The target is a transcriptional regulator of the XRE family from Pseudomonadota, and the sequence here may be just one domain of it. The site is a patch of helices and connecting loops that mixes acidic side chains, hydrophobic surface and exposed backbone.

Target sequence: MKNKRRSFGKILRQIRVQSGFTQEALGLESGIDRSYISLIERGESSPTLDTILQLCTALDISLSYLAAKYESEMQQE

The binder is a 123-residue nanobody, numbered sequentially rather than by an antibody scheme.

Starting design: QVQLQESGGGLVQAGGSLRLTCALSERSSSIARMGWFRQPPGKEREFVASLRLSNGRTHYTDSVKGRFTISRDNAENTLYLQMNSLKTEDTAVYYCAAQYKNPVRPTEPLWYWGQGTQVTVSS

Predicted starting complex, target first:
Amino acid sequence: MKNKRRSFGKILRQIRVQSGFTQEALGLESGIDRSYISLIERGESSPTLDTILQLCTALDISLSYLAAKYESEMQQE
Amino acid sequence: QVQLQESGGGLVQAGGSLRLTCALSERSSSIARMGWFRQPPGKEREFVASLRLSNGRTHYTDSVKGRFTISRDNAENTLYLQMNSLKTEDTAVYYCAAQYKNPVRPTEPLWYWGQGTQVTVSS
């Protein structure tokens, strides 16, 4: 479980940074609390599906794109 | 894929102003965000500013807030970066960038960029 959450957190951080968001700005855009985004990115919390979908909307990415990035990261283990 | 052409770079004294322009090759209806990145000498490319086309919301890196303004002219398919109160730390190659709506393939880059325009701020 830790590797799965760390890999998801890493991918979310990469996409957020590439989009030009701080955690605060993504929180404002998505409606997700900034501290929760921080926990998810550090692998300390597992986001709900609703949270994931809100983040995808704010980042203008599909769930498929996010999932493929995550699966690619997991395969590097 | 979208082609981006930057212009307006140059040499300017600290405290001066420049306006960068970016022409896009295709209409913005397929584009979710437009933005500016920069690459300072010896550093990696870093985010400067972005504009979400659907709602006009802007985001700026902290070091340029209050000094730089991103805007667009939809009729001309053009993105601008107005840079005021320039500092020597703003010296970099500036890249215009675009993000398509809803990429599907994980191999698609999040941002597509132009070739860049040099901005040099002398003291």

Every structure and binding effect below is computed, and none is an experimental finding.

At the start, the binder's CDR1 and CDR2 face the target's Phe21, Glu29 and Asp60. Framework residue Phe47 rests on the target's Gly20, while CDR3 runs along target residues 59 to 69 and reaches Gln18 and Ser19. Every change is made in the binder, and each mutant is built on the running best and compared with it.

Scoring Gln99→Phe in CDR3 suggests better predicted binding. The glutamine hydrogen-bonds to the backbone of the target's Leu59, whereas the ring packs against its Ser19 and Asp60. Nearby contacts shift too, with the binder's Arg33 gaining a bond to the target's Ser19 backbone, so the benefit may come from either the ring or the rearrangement. Phe99 is carried forward.

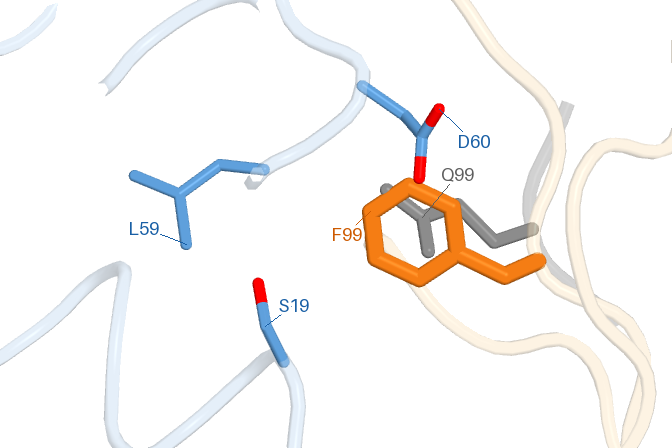
Gln99→Phe beside Ser19, Leu59 and Asp60, with the old side chain gray, the new one orange and target residues blue. The close-ups each come from a single predicted structure, whose polar contacts are dashed; a bond that most other predictions lack is treated as absent in the text.

The CDR2 mutant Arg52→Ser, Arg57→Met, His59→Gly is predicted to lower affinity sharply, and no reliable bound structure emerges. In the running best, Arg52 forms salt bridges with the target's Glu29 and Asp60, Arg57 also pairs with Glu29, and His59 lies against the target's Phe21 and Ala25. Losing charge and packing together is probably too much, though no single change can be blamed.

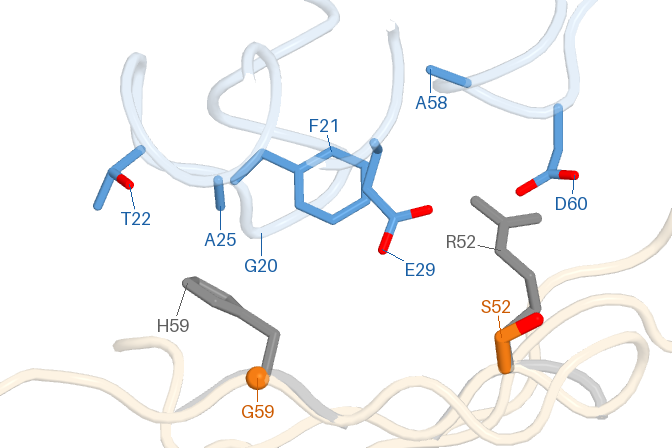
Arg52→Ser and His59→Gly overlaid on the earlier pose, near the target's Phe21, Ala25, Glu29 and Asp60.

With Asn102→Lys, Arg105→Gln and Leu110→Ala in CDR3, the modelled binder falls far short of the running best and has no convincing placement. Asn102 bonds to the target's backbone at Asp60 and Ser62, Leu110 packs against its Gln18 and Tyr65, and Arg105 only grazes Tyr65. Losing the leucine's bulk or the asparagine's polar grip could explain the drop.

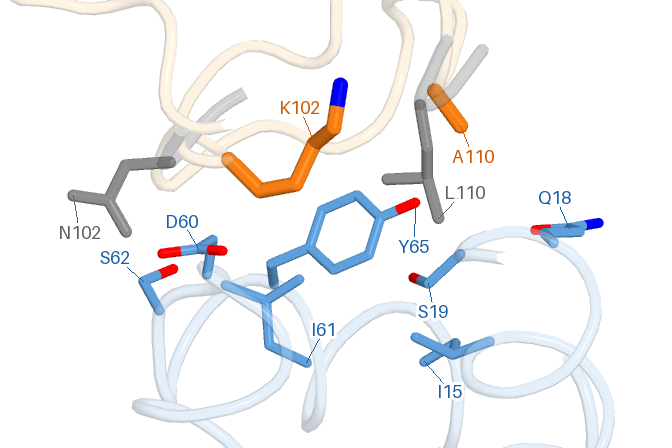
Asn102→Lys and Leu110→Ala with the target's Gln18, Asp60, Ser62 and Tyr65.

Per the model, binding after Arg33→Leu in CDR1 moves steeply downward, leaving the binder's position uncertain. The arginine lies on the target's Phe21, hydrogen-bonds to the backbone of its Ser19 and Leu59, and pairs with its Asp60. Leucine could supply some packing, but none of the polar interactions.

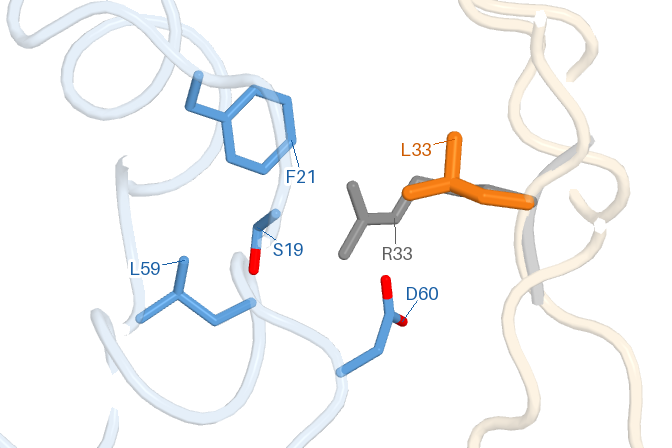
Arg33→Leu overlaid on the earlier pose, among the target's Ser19, Phe21, Leu59 and Asp60.

Scoring Arg33→Tyr points to much poorer predicted binding, again without a dependable complex. An aromatic ring might seem a good partner for the target's Phe21, but a stiff side chain tipped with a hydroxyl probably cannot reach the backbone oxygens that arginine's branched tip engages.

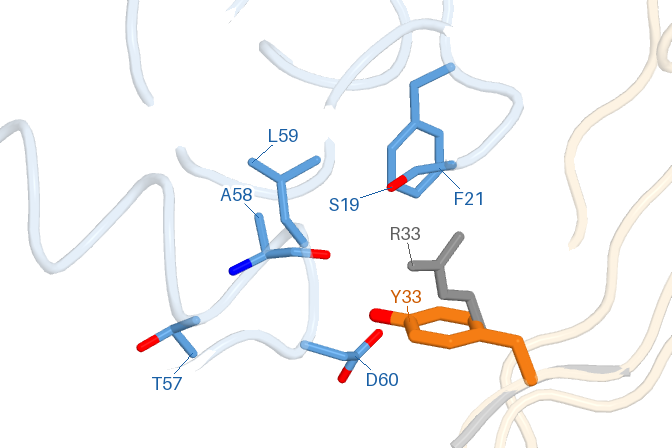
Arg33→Tyr overlaid on the earlier pose, near the target's Ser19, Phe21, Leu59 and Asp60.

The Arg33→Met mutant is predicted to be strongly affinity-lowering, and its docking is also unresolved. Methionine mimics arginine's long, flexible stem but has no charge and donates no side-chain hydrogen bonds. Taken with leucine and tyrosine, this suggests that the spot needs arginine's polar head. Arg33 stays.

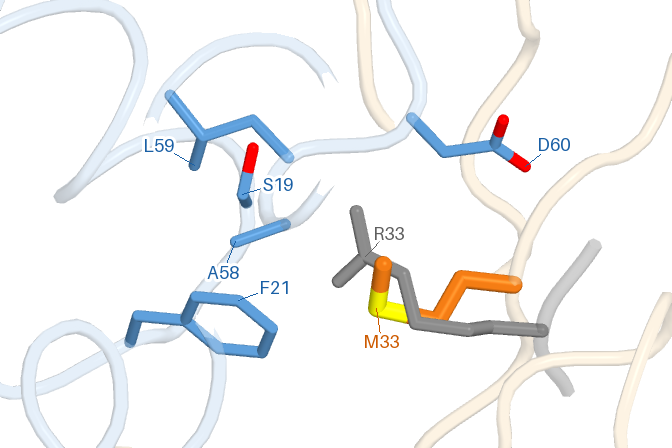
Arg33→Met with the target's Ser19, Phe21, Leu59 and Asp60.

With Ala32→Asn, Arg57→His and Pro106→Trp, one in each CDR, the binder is expected to underperform the running best badly, and no clear binding mode appears. Ala32 sits against the target's Asp60, Arg57 pairs with its Glu29, and Pro106 rests on its Ala68 and Lys69. Enlarging the small residues may crowd the interface, but the effects cannot be separated.

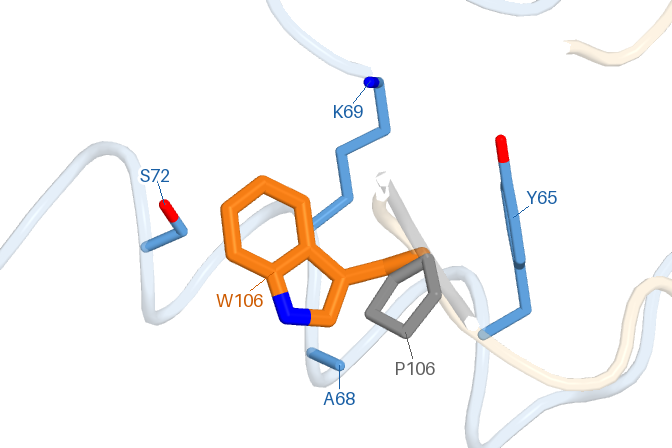
Pro106→Trp beside the target's Tyr65, Ala68 and Lys69.

Modelled binding after Arg57→Gly drops far below the running best, with no trustworthy pose. The change removes a salt bridge to the target's Glu29, but glycine also removes all side-chain packing and makes the backbone more flexible. The loss therefore need not be a matter of charge.

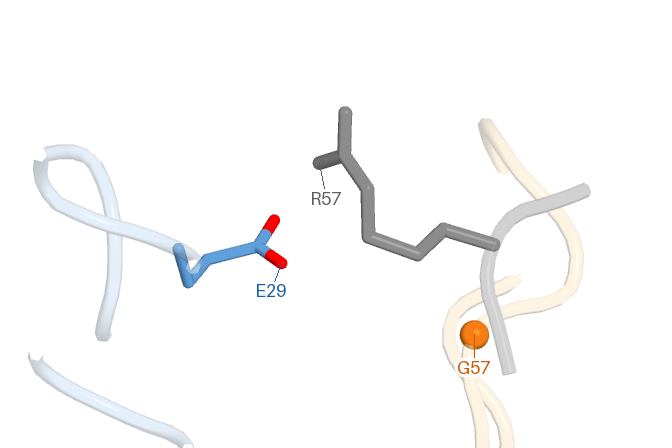
Arg57→Gly next to the target's Glu29.

Scoring Leu110→Tyr suggests poorer predicted binding. Tyrosine keeps the leucine's contacts with the target's Gln18 and Tyr65 and adds its Ile15, while the binder's Phe99 comes away from the target's Ser19. The larger ring may gain surface at the cost of fit nearby, and Leu110 is retained.

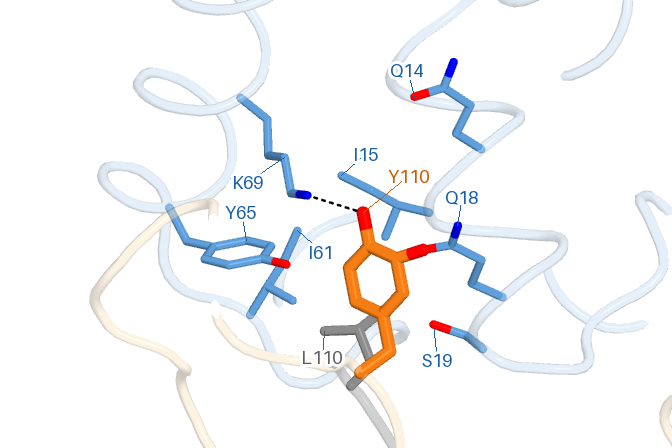
Leu110→Tyr among the target's Ile15, Gln18, Ser19 and Tyr65.

The Arg52→Gln mutant comes out as heavily affinity-lowering in the prediction, which finds no firm placement for it. Arginine links the target's Glu29 and Asp60 and bonds to its Ala58 backbone. Glutamine can hydrogen-bond, but it is shorter and neutral, and presumably cannot span those acidic groups.

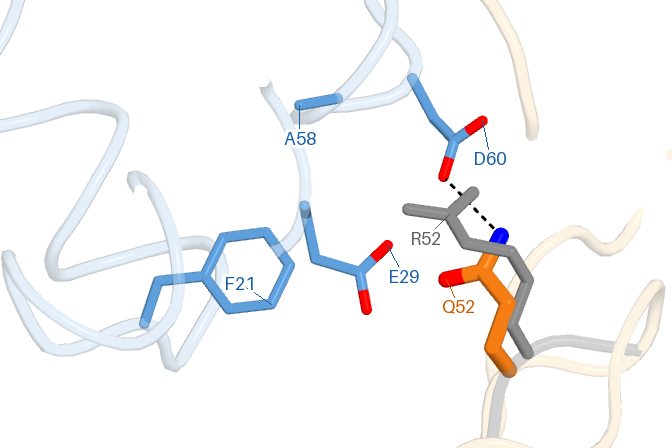
Arg52→Gln with the target's Phe21, Glu29, Ala58 and Asp60.

With Pro103→Ile in CDR3, the binder is predicted to outbind the running best. Both residues pack against the target's Tyr65, but isoleucine also makes backbone hydrogen bonds with its Asp60 and Ser62. Proline lacks a backbone NH, so replacing it plausibly lets the loop pair more fully with the target's main chain. Although the binder's Asn102 gives up its bond to Ser62, Ile103 joins the running best.

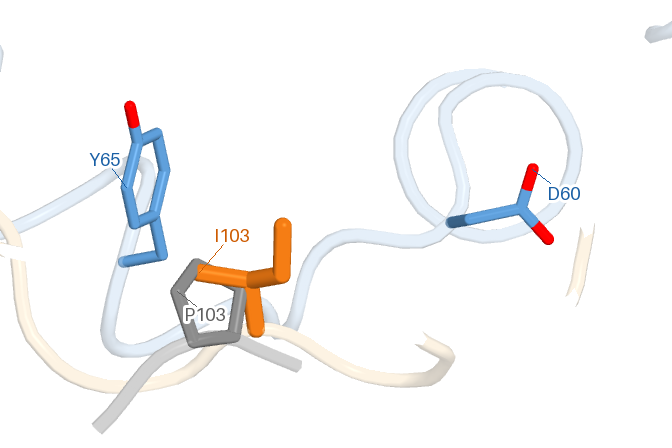
Pro103→Ile beside the target's Asp60 and Tyr65.

Per the model, binding after Leu110→Tyr, now alongside Ile103, moves sharply downward. Beyond the leucine's contacts with the target's Gln18 and Tyr65, tyrosine reaches its Ile15 and Ser19 and bonds to its Leu59 backbone. The binder's Phe99 again loses the target's Ser19, hinting at crowding, though the contacts do not explain the size of the drop.

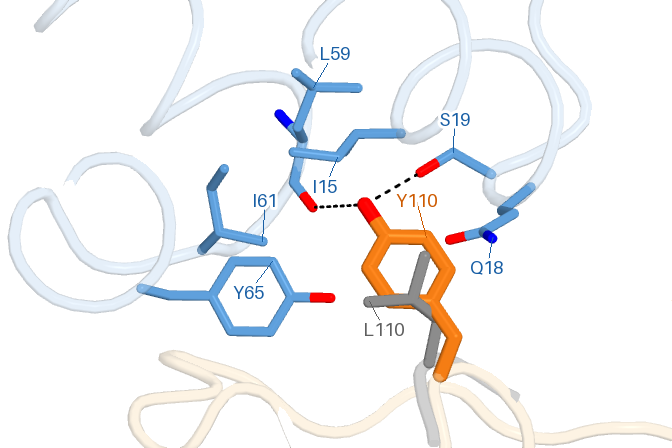
Leu110→Tyr with the target's Ile15, Gln18, Ser19, Leu59 and Tyr65.

Scoring Phe99→Gln, Val104→Ser and Arg105→Ser together suggests better predicted binding. The restored glutamine only brushes the target's Ser19 and Asp60, where the ring packed, and positions 104 and 105 remain at the fringe, near its Tyr65. The binder's Arg33 even loses its salt bridge to the target's Asp60 and its bond to the Leu59 backbone. These contacts do not account for the gain, and no change can take sole credit. All three are carried forward.

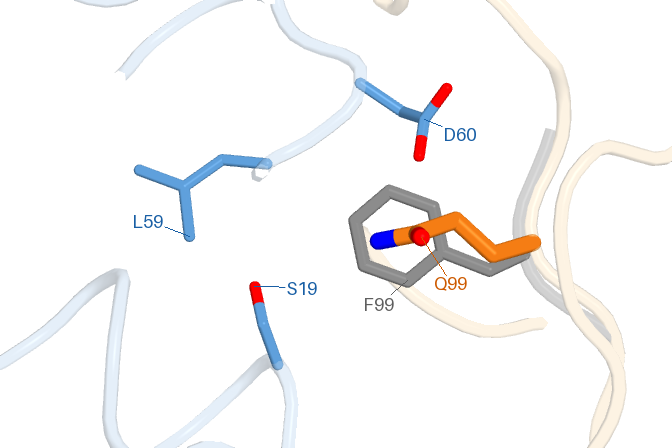
Phe99→Gln near the target's Ser19, Leu59 and Asp60.

The Ala32→Phe mutant is predicted to lose a great deal of affinity, and no credible complex forms in the model. Alanine's methyl group already touches the target's Asp60, so there is probably no room for a ring. That would also fit the earlier mutant containing Asn32.

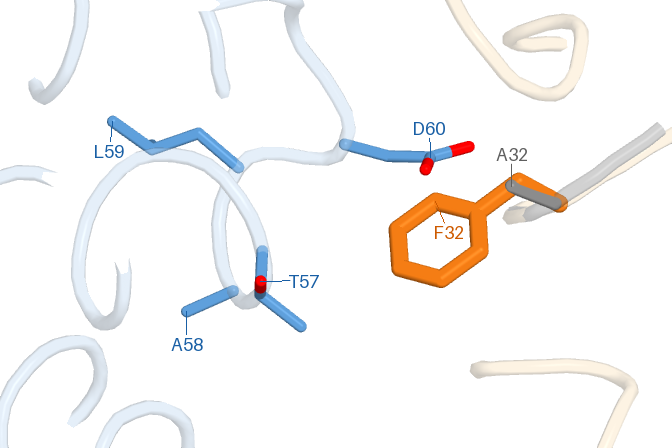
Ala32→Phe beside target residues Thr57, Ala58, Leu59 and Asp60.

With Arg57→Ile, Tyr100→Arg and Thr107→Ser, the modelled binder roughly matches the running best. Isoleucine keeps packing against the target's Glu29 without the salt bridge. Position 100 skims the target's Asp60 either way, and position 107 makes no lasting contact. A substantial side chain may be enough at 57, unless Arg100 is offsetting the lost charge. The running best is unchanged.

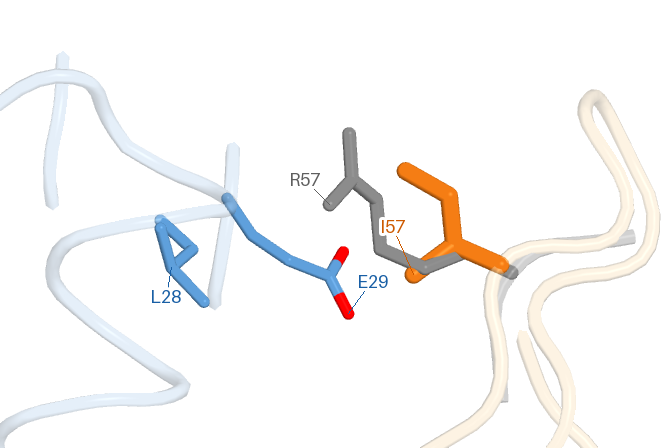
Arg57→Ile beside the target's Leu28 and Glu29.

Computed binding after Tyr100→Asp in CDR3 falls a long way. Both side chains make only glancing contact with the target's Asp60, and elsewhere the binder's His59 stops packing on the target's Glu29. Repulsion from this acidic patch is a reasonable guess, given that a mutant with arginine here held its ground, but the direct contacts reveal little.

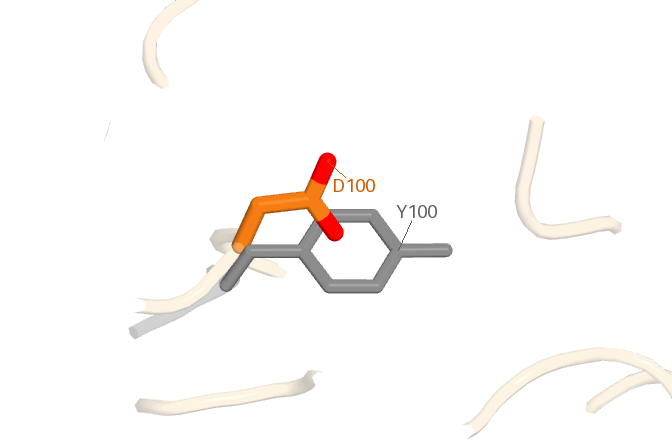
Tyr100→Asp, with no target residue close enough to be drawn.

Scoring Asn55→Ser, Arg57→Ile and Tyr100→Arg suggests essentially unchanged predicted binding. Position 55 in CDR2 has no steady contact before or after, Arg100 stays at the edge of the target's Asp60, and Ile57 now scarcely meets its Glu29. The salt bridge from position 57 again looks dispensable, at least alongside Arg100. None of these changes is kept.

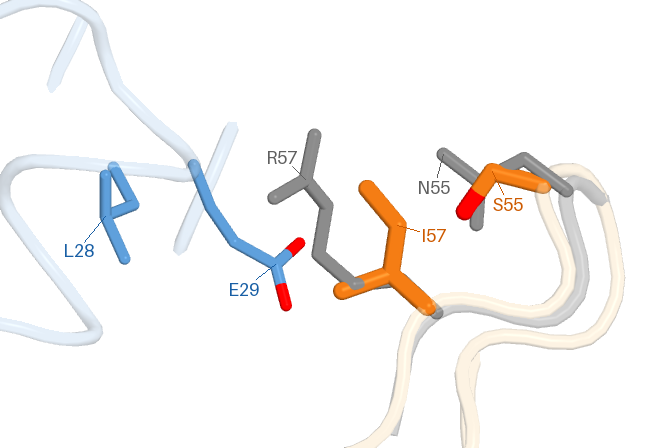
Arg57→Ile and Asn55→Ser with the target's Leu28 and Glu29.

The overall best design carries Pro103→Ile, Val104→Ser and Arg105→Ser, with position 99 back to its original glutamine. It is predicted to bind far better than the starting design, and its interface is modelled with confidence.

Final design: QVQLQESGGGLVQAGGSLRLTCALSERSSSIARMGWFRQPPGKEREFVASLRLSNGRTHYTDSVKGRFTISRDNAENTLYLQMNSLKTEDTAVYYCAAQYKNISSPTEPLWYWGQGTQVTVSS

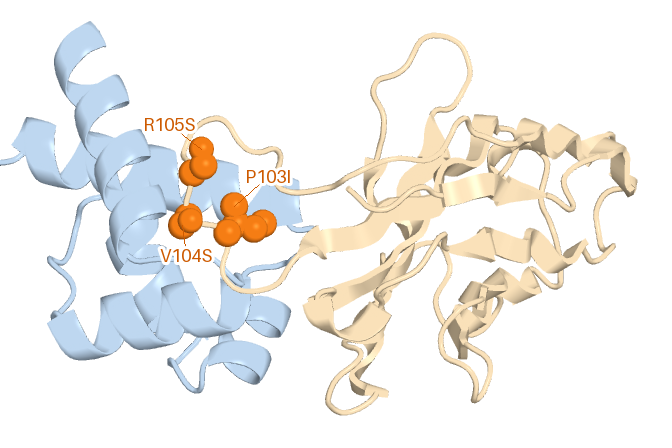
The final complex, with the target pale blue, the binder pale orange and side chains that differ from the start as orange spheres.

The predictions favor a binder that meets this target's acidic patch and exposed backbone with arginines. Arg52 spans the target's Glu29 and Asp60, while Arg33 lies on its Phe21 and bonds to its Ser19 backbone. Position 57 seems to need a substantial side chain, with arginine or, alongside Arg100, isoleucine serving. His59 adds packing on the target's Phe21, Ala25 and Glu29, though it is never changed alone.

In CDR3, the predictions favor Asn102 and Ile103 pairing with the target's backbone at Asp60 and Ser62, with the isoleucine packed against its Ile61 and Tyr65. Pro106, Leu110 and Trp111 cover the neighboring helices, and serines at 104 and 105 are favored as a set with Gln99. The choices to avoid, on these predictions, are bulk at 32, neutral replacements for Arg33 or Arg52, glycine at 57, aspartate at 100, and tyrosine at 110, despite the extra surface it touches.